# Reshaping a nanobody surface for a SufE family protein

The target is a SufE family protein from Sessilibacter corallicola; the sequence shown may be one domain of it. The binder is a nanobody, numbered sequentially along its chain rather than by an antibody scheme.

Target sequence: MKAESQFFDMSAVDINQLHQAKGWQQKYKLLLRWGKLIQPDCAIRIDDFKLNACEANTWVKCTKLLENSDPILTIRFDSESSVVKGLGILILYHCHEKSFEAVRDFDLDGLMTDLQLTSHLSPSRVNGFLSLWTAVKSFCKHH

Starting nanobody, the first reference: QVQLQESGGGLVQPGGSLRLSCAASGTSARLYNGGWYRQAPGKERELVASIYNSRSIYYAESVEGRFTISRDNVKNTLYLQMNSLKPEDTAMYYCRDFYRSSWGQGTQVTVSS

Backbone model:
């Protein structure tokens, strides 16, 4: 018997709902709800995967998988912050199990601007979340 | 390096129809998720319709039932079918690629007798 997959069911995530939401409170409520889909992943809670620039303890492990010679990104992600988990859904939805080309095409900063998500976050929360995005981009650049 | 080009705007009488197209071109021309915005003179740009994957479609209340958004994955083209047009639909219409956060240059729609 093979072990069960660690992948999340993203079918409950609908980014269009963020575009429709009438205010930041509704947007964060959606993100926090979706963040609960990210189950604790104790196997990656080690210093090798820890994001040093993130105030909350946050871990990310990126892996390259080759499908017909096309590099595919897989992401394991965990955080002790519900807010970081919620924002991390934006990265997982657009990048997890996507080709390196698709990941390079994705503009997270533009999406955050469109959704007006940063206006109610402290600079340290924004920078911490963006350190996750920086790690993902760096992985795709160097591997 | 994606470029978005809108077409299909013009002058139409109230009750008429127009079909807007937004074609993606460039090295990575695939359209993933997209939407149509409009901006009337003196007003802020507003989201009119959007499509995420093949499963999620949104319409602003002011256009629901009259406008239909669709995507042709072979042609990498986003469409907006606009029926029963009203003078208040007059605006510059912009295509947006949500994945790359790209904007087109816009196409003018004018509804006037």
């Amino acid at each position: 018997m093979k072990a069960e997959s660690q992948f999340f069911d993203m079918s409950a995530v609908d980014i269009n709902q963020l575009h429709q939401a009438k205010g930041w409170q509704q947007k964060y409520k959606l993100l926090l709800r979706w963040g609960k889909l990210i189950q604790p992943d104790c196997a990656i809670r080690i210093d090798d995967f820890k994001l040093n620039a993130c105030e909350a303890n946050t871990w990310v492990k990126c892996t390259k998988l080759l499908e017909n010679s096309d590099p595919i990104l897989t992401i394991r992600f965990d955080s002790e912050s519900s807010v970081v988990k919620g924002l991390g859904i934006l990265i997982l939805y657009h990048c997890h199990e996507k080709s390196f080309e698709a990941v390079r095409d994705f503009d997270l900063d533009g999406l955050m601007t469109d959704l007006q998500l940063t206006s109610h976050l402290s600079p340290s929360r924004v920078n911490g979340f963006l350190s996750l995005w920086t790690a993902v981009k760096s992985f795709c650049k160097h591997h | 390096q994606v470029q978005l080009q809108e077409s299909g705007g013009g002058l139409v009488q109230p009750g008429g129809s127009l079909r807007l197209s937004c074609a993606a071109s460039g090295t990575s021309a695939r359209l993933y998720n997209g939407g149509w915005y409009r901006q009337a003179p003196g007003k802020e740009r507003e989201l009119v319709a959007s499509i995420y994957n093949s499963r999620s479609i949104y319409y602003a209340e002011s256009v629901e039932g009259r406008f239909t958004i669709s995507r042709d994955n072979v042609k990498n083209t986003l469409y907006l079918q606009m029926n029963s047009l009203k003078p208040e639909d007059t605006a510059m219409y912009y295509c947006r690629d949500f994945y790359r956060s790209s904007w087109g240059q816009g196409t003018q729609v004018t509804v006037s007798s």

Everything here is computed, not measured: both the structures and the effect of each mutation come from a structure prediction model's view of the interface.

The site on the target is mostly helical. One part offers Ile15, Asn16, His19 and Gln20, and another offers Tyr93 and His94. Beyond these lies an acidic stretch with Glu101, Asp105, Asp107 and Asp114, interrupted by Ala102, Phe106, Gly110 and Leu111. In the starting model, the nanobody's CDR2 covers the first part, largely through Tyr52, Ser50 and Ser56. Its CDR3 covers the acidic stretch, where Arg96 forms a salt bridge with Asp114 and Arg100 forms one with Asp105. Each round below changes the current reference, and a variant replaces it only if it is predicted to be better.

## Round 1: Y52S

Tyr52 sits in CDR2, lying against the target's Ile15, Asn16 and His19 and hydrogen bonding to His19. Does Y52S raise binding?

Result: It doesn't; predicted binding is lower, and the reference stays. The model no longer places residue 52 with confidence, so no new contacts can be read. Serine keeps a hydroxyl but has no aromatic ring, and the loss of that broad surface is a likely reason for the drop.

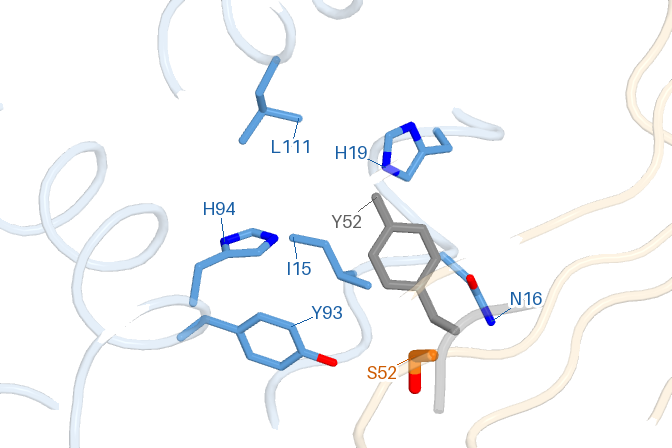
Y52S near the target's Ile15, Asn16, His19, Tyr93, His94 and Leu111, with the old side chain in gray, the new one in orange and target residues in blue. The close-ups each come from a single predicted structure, whose polar contacts are dashed; only those that persist from model to model count as bonds in the text.

## Round 2: F98D

Phe98 is a CDR3 residue resting against the target's His19. Evaluate F98D: better binder, worse binder, or equivalent?

Result: Worse binder, by a large predicted margin, so the reference is unchanged. The variant has no reliably modelled contacts at this position. Aspartate swaps a greasy ring for a negative charge, which probably suits this site poorly, since acidic residues such as Asp114 are close by.

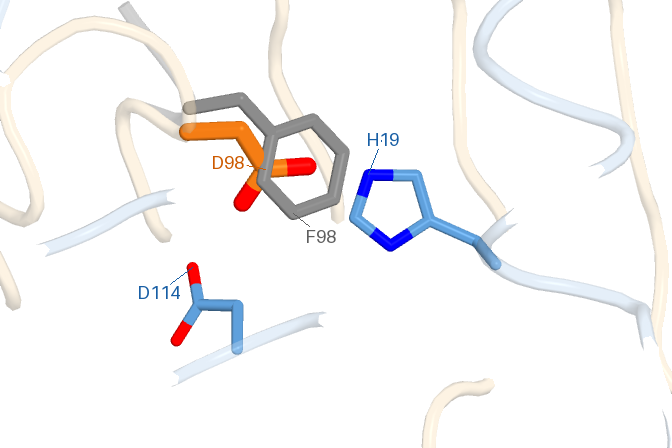
F98D, laid onto the earlier design's pose, with the target's His19 and Asp114.

## Round 3: Y99T

Tyr99, in CDR3, touches the target's His94, Ala102, Asp105 and Phe106. Its side chain hydrogen bonds to the backbone of His94 and Ala102, and its own backbone pairs with that of Asp107. Would Y99T hurt the binder's grip on the target?

Result: No, binding is predicted to hold about steady, and the reference is kept. Thr99 retains the backbone pairing with Asp107 and contact with Phe106, but loses the rest. Elsewhere, the binder's Tyr58 gains contact with Asn16. The retained contacts may be enough to hold the loop, though the contact list alone would suggest a loss.

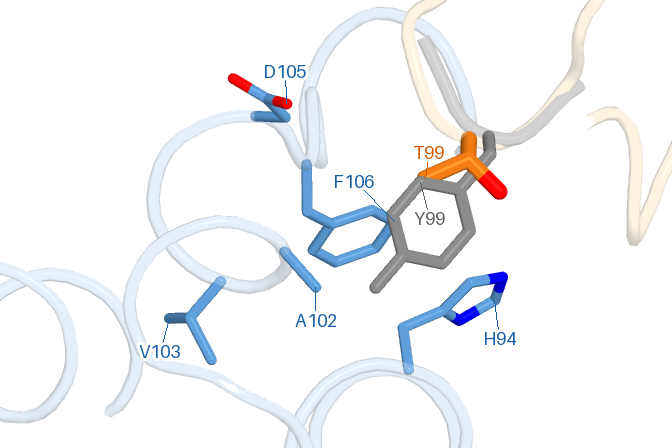
Y99T beside the target's His94, Ala102, Val103, Asp105 and Phe106.

## Round 4: Y32K

Tyr32, in CDR1, only grazes the target's Ala102 and Asp105 in this reference. Would ordering Y32K give me a better binder than I have now?

Result: No, a much worse binder is predicted, and the reference stays. Lys32 has no dependable placement in the model. The contacts do not explain this: the tyrosine's touch is light, and a positive charge near Asp105 might have been expected to help.

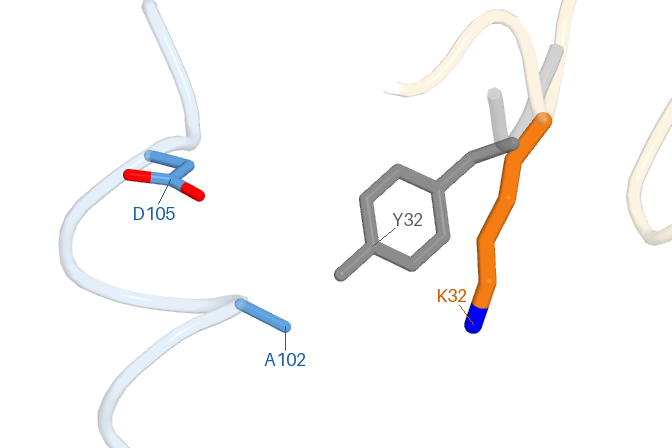
Y32K with the target's Ala102 and Asp105.

## Round 5: N53I

Asn53 in CDR2 hydrogen bonds to the target's Tyr93. Does N53I raise binding?

Result: It doesn't; it lowers predicted binding sharply, and the reference remains as it was. No trustworthy contacts are modelled for Ile53. Isoleucine's side chain cannot form hydrogen bonds, so losing the link to Tyr93 is a plausible cause.

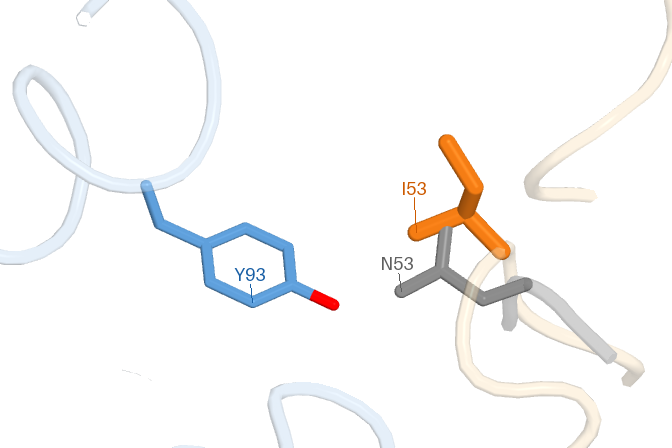
N53I, laid onto the earlier design's pose, with the target's Tyr93.

## Round 6: S101W

Ser101 is a small CDR3 residue touching the target's Asp107 and Gly110. Evaluate S101W: better binder, worse binder, or equivalent?

Result: Better binder, according to the prediction, and S101W joins the reference. Trp101 keeps both contacts and extends to Leu111 and Asp114. There are losses nearby: Phe98 leaves His19, and Tyr99 gives up its hydrogen bond to the backbone of Ala102. The large aromatic side chain probably repays them by covering more of the target.

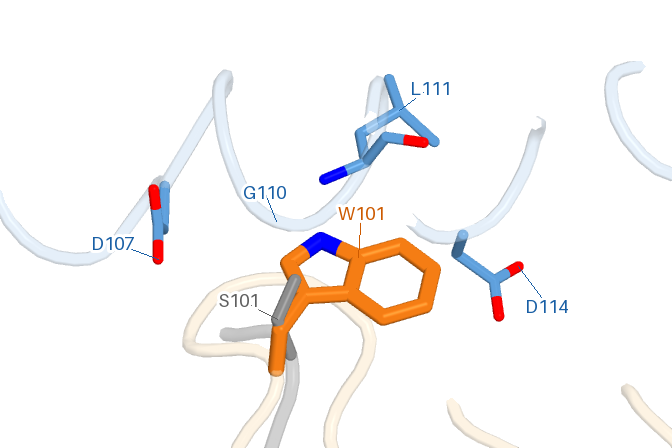
S101W over the target's Asp107, Gly110, Leu111 and Asp114.

## Round 7: Y99V

With Trp101 in place, Tyr99 still touches His94, Ala102, Asp105 and Phe106 on the target, and still hydrogen bonds to the backbone of His94. Would Y99V hurt the binder's grip?

Result: Yes, it is predicted to weaken binding, so the reference is retained. Val99 keeps Asp105, Phe106 and the backbone pairing with Asp107, but loses His94 and Ala102. Those losses cannot be the whole story, because Y99T shares them and came out level against an earlier reference.

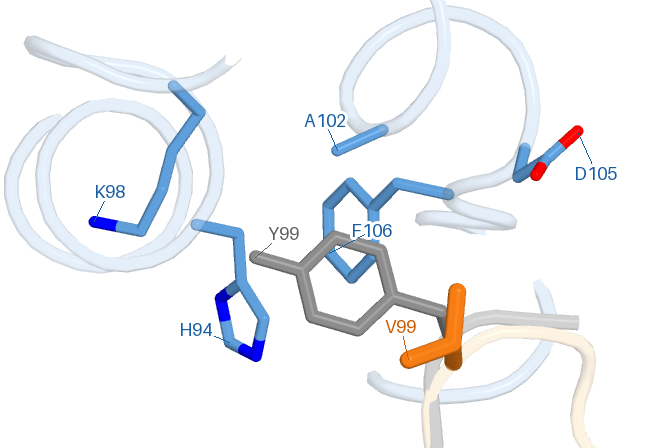
Y99V with the target's His94, Lys98, Ala102, Asp105 and Phe106.

## Round 8: S50G

Ser50 in CDR2 hydrogen bonds to the target's Asn16. Would ordering S50G give me a better binder than I have now?

Result: No, a worse binder is expected, and the reference stands. Gly50 has no side chain to make that bond and hardly meets Asn16. The side chain of the binder's Ser56 also loses its hydrogen bond to Asn16, while Ser28 gains one to Glu101. Weaker polar contact with Asn16 is the likeliest reason.

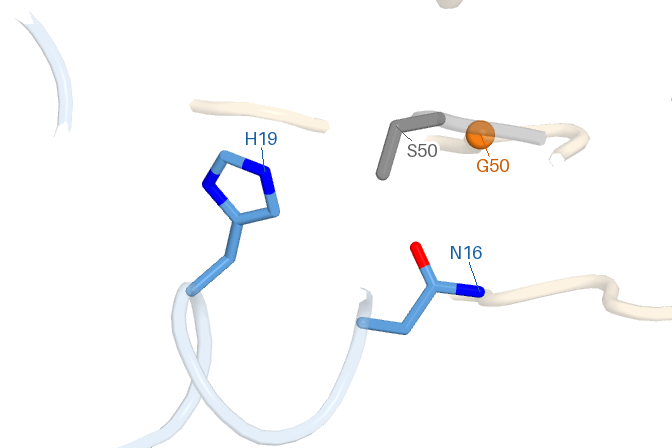
S50G near the target's Asn16 and His19.

## Round 9: Y52L

In the current reference, Tyr52 lies against the target's Ile15, Asn16 and Tyr93 and hydrogen bonds to His19. Does Y52L raise binding?

Result: It doesn't; predicted binding falls steeply, and the reference is not replaced. Again the model gives no secure placement for residue 52. Leucine is greasy but not aromatic. Since serine also fails here in prediction, the missing ring is the simplest shared explanation.

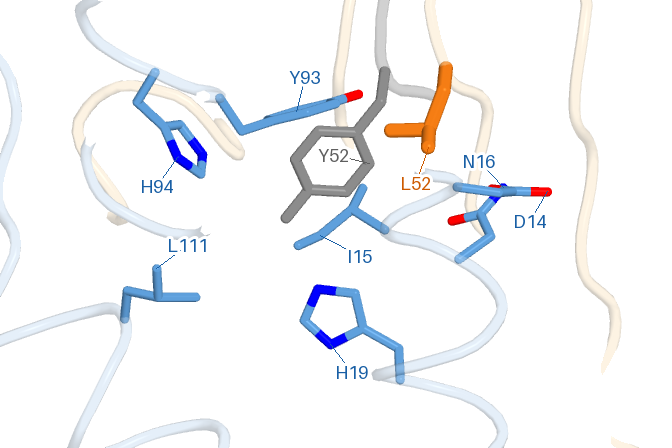
Y52L among the target's Asp14, Ile15, Asn16, His19, Tyr93, His94 and Leu111.

## Round 10: A29S + Y58G

Two mutations arrive together. Ala29, in CDR1, has no steady contact with the target, while Tyr58, in CDR2, rests on Asn16 and Gln20. Evaluate A29S + Y58G: better binder, worse binder, or equivalent?

Result: Better binder, as modelled, and both mutations enter the reference. Ser29 still has no steady contact, and Gly58 only skims Asn16. Meanwhile, Trp101 gains a hydrogen bond to the backbone of the target's Asp107. That gain may contribute, but the round cannot show which mutation matters.

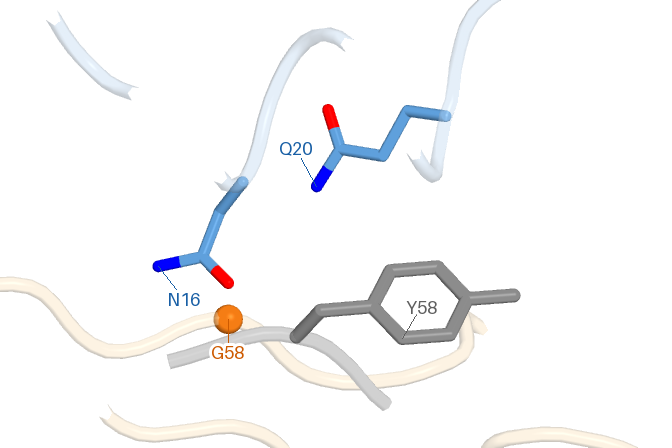
Y58G, one of the paired mutations, with the target's Asn16 and Gln20.

## Round 11: G58A

Gly58 now just skims the target's Asn16. Would G58A hurt the binder's grip on the target?

Result: No, binding is predicted to stay about the same, and glycine remains in the reference. Ala58 makes firmer contact with Asn16, but Trp101 loses both its hydrogen bond and its side-chain contact with Asp107. The gain and the losses may roughly cancel.

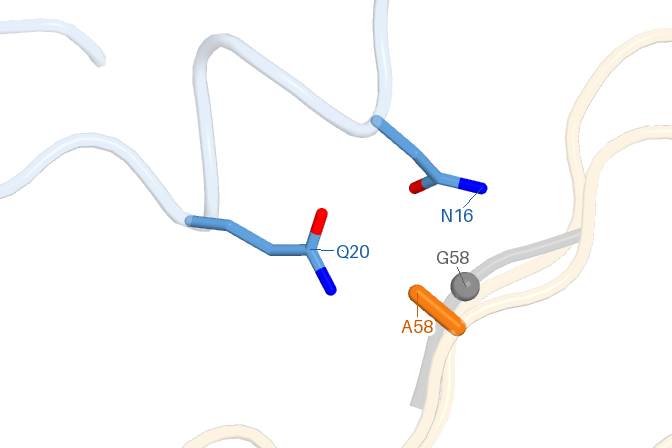
G58A beside the target's Asn16 and Gln20.

## Round 12: N33Y

Asn33, in CDR1, lightly touches the target's Tyr93 and His94. Would ordering N33Y give me a better binder than I have now?

Result: Yes, a better binder is predicted, and N33Y is carried forward. Tyr33 lies firmly against both residues and hydrogen bonds to the backbone of Tyr93. Its larger aromatic surface is a reasonable source of the gain.

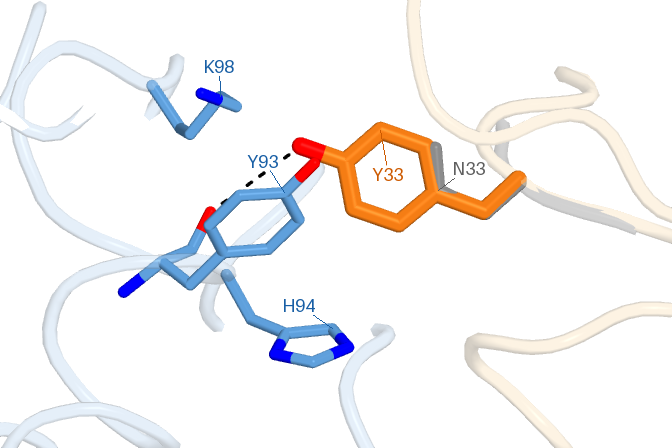
N33Y with the target's Tyr93, His94 and Lys98.

## Round 13: Y33A

The same position changes again, this time from a tyrosine that contacts the target's Tyr93 and His94. Does Y33A raise binding?

Result: It does, in the model's estimate, and alanine replaces tyrosine in the reference. Ala33 has no steady contact of its own. Instead, the binder's Tyr52 reaches His94, touching it and hydrogen bonding to it, and Leu47 gains Gln20. Tyr52 loses Asn16, and Ser56 loses a hydrogen bond to Asp14. A small residue at 33 may leave Tyr52 room to make better use of the site.

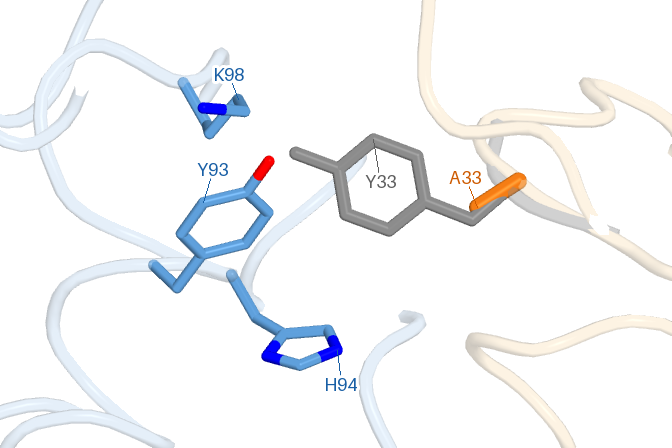
Y33A near the target's Tyr93, His94 and Lys98.

## Round 14: Y32W

Tyr32 now lies against the target's Ala102 and Asp105 and hydrogen bonds to Asp105. Evaluate Y32W: better binder, worse binder, or equivalent?

Result: Equivalent, or close to it, by prediction, so tyrosine stays in the reference. Trp32 keeps all of these contacts and adds Glu101, while Tyr99 gains Asp105. Both side chains are aromatic and can hydrogen bond, which may be why they are interchangeable here. The added contacts bring no predicted benefit.

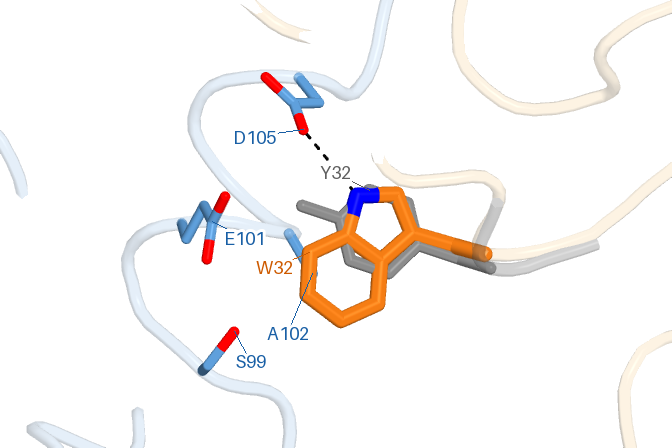
Y32W with the target's Ser99, Glu101, Ala102 and Asp105.

## Round 15: S50R + I51L

These neighbors in CDR2 change together. Ser50 hydrogen bonds to the target's Asn16, and Ile51 brushes the same residue. Would S50R + I51L hurt the binder's grip?

Result: Yes, it is predicted to weaken binding greatly, and the reference is unchanged. Arg50 keeps the bond to Asn16 and adds contact with Asn16 and His19, whereas Leu51 has no steady contact. Around them, Leu47 loses His19 and Gln20, and Tyr52 loses its packing against His19. Arginine's bulk may push these neighbors aside, but the two mutations are not separated.

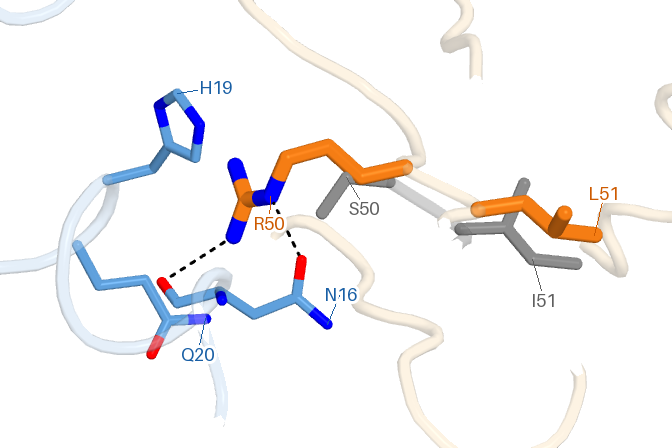
S50R + I51L with the target's Asn16, His19 and Gln20.

## Round 16: Y99N

Tyr99 touches the target's His94, Ala102 and Phe106, hydrogen bonds to the backbone of His94, and pairs through its own backbone with Asp107. Would ordering Y99N give me a better binder than I have now?

Result: No, a far worse binder is predicted, and the reference holds. Asn99 keeps only the backbone pairing. Tyr52 and Ser56 regain contacts with Asn16 and Asp14, but Ser28, Leu47 and Tyr52 each lose one elsewhere. Asparagine is small and polar, so it probably cannot replace the tyrosine's packing.

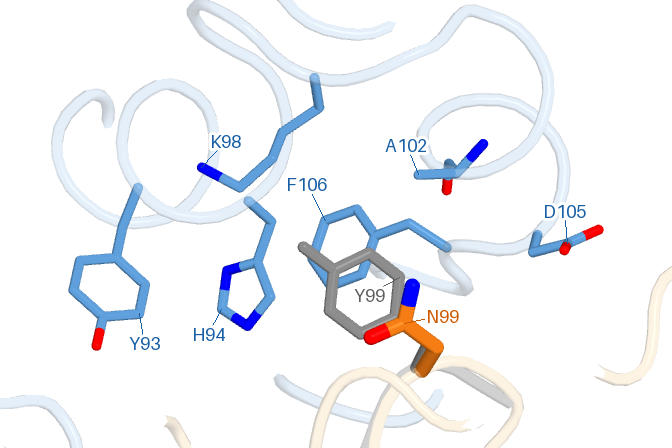
Y99N with the target's Tyr93, His94, Lys98, Ala102, Asp105 and Phe106.

## The design that stands

The best design is the reference from Round 13. It differs from the start by A29S, N33A, Y58G and S101W, and is predicted to bind far better.

Final nanobody: QVQLQESGGGLVQPGGSLRLSCAASGTSSRLYAGGWYRQAPGKERELVASIYNSRSIGYAESVEGRFTISRDNVKNTLYLQMNSLKPEDTAMYYCRDFYRWSWGQGTQVTVSS

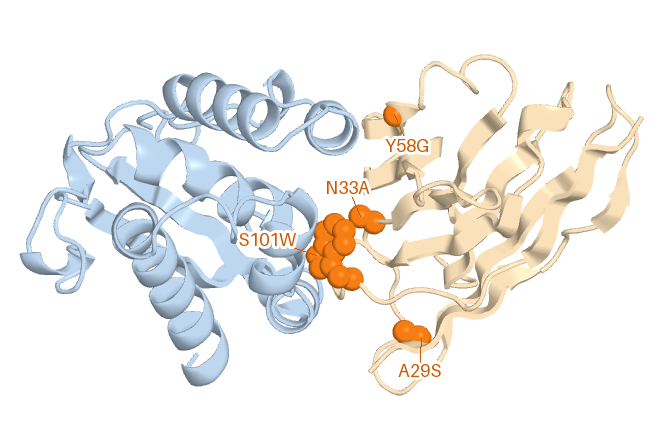
The whole final complex, with the target in pale blue, the binder in pale orange and the side chains that differ from the start as orange spheres.

## What this target wants from a binder

The predictions favor an aromatic residue at position 52, where tyrosine serves Ile15, His19, Tyr93 and His94; both serine and leucine do worse. Position 101 favors a broad tryptophan over serine, reaching Leu111 and Asp114. Position 98 favors phenylalanine over a negative charge.

At position 50, a small side chain that can hydrogen bond to Asn16 looks best. Glycine is worse, and arginine fares badly, though only alongside I51L. Asparagine at 53 is preferred to isoleucine. Position 32 accepts tyrosine or tryptophan but not lysine. Position 99 is less clear: threonine matches tyrosine in one reference, while valine and asparagine fall behind in later ones, so tyrosine is the safer choice.

Not every position needs to touch the target. Alanine at 33 is predicted to beat tyrosine, apparently by helping its neighbors, and glycine and alanine are equivalent at 58. The value of A29S alone remains unknown. Arg96 and Arg100 were never varied, but their modelled salt bridges with Asp114 and Asp105 suit an acidic surface and are sensible to keep. What to avoid is added negative charge beside those acids, loss of the ring at 52, and bulk at 50 that may disturb the residues around it.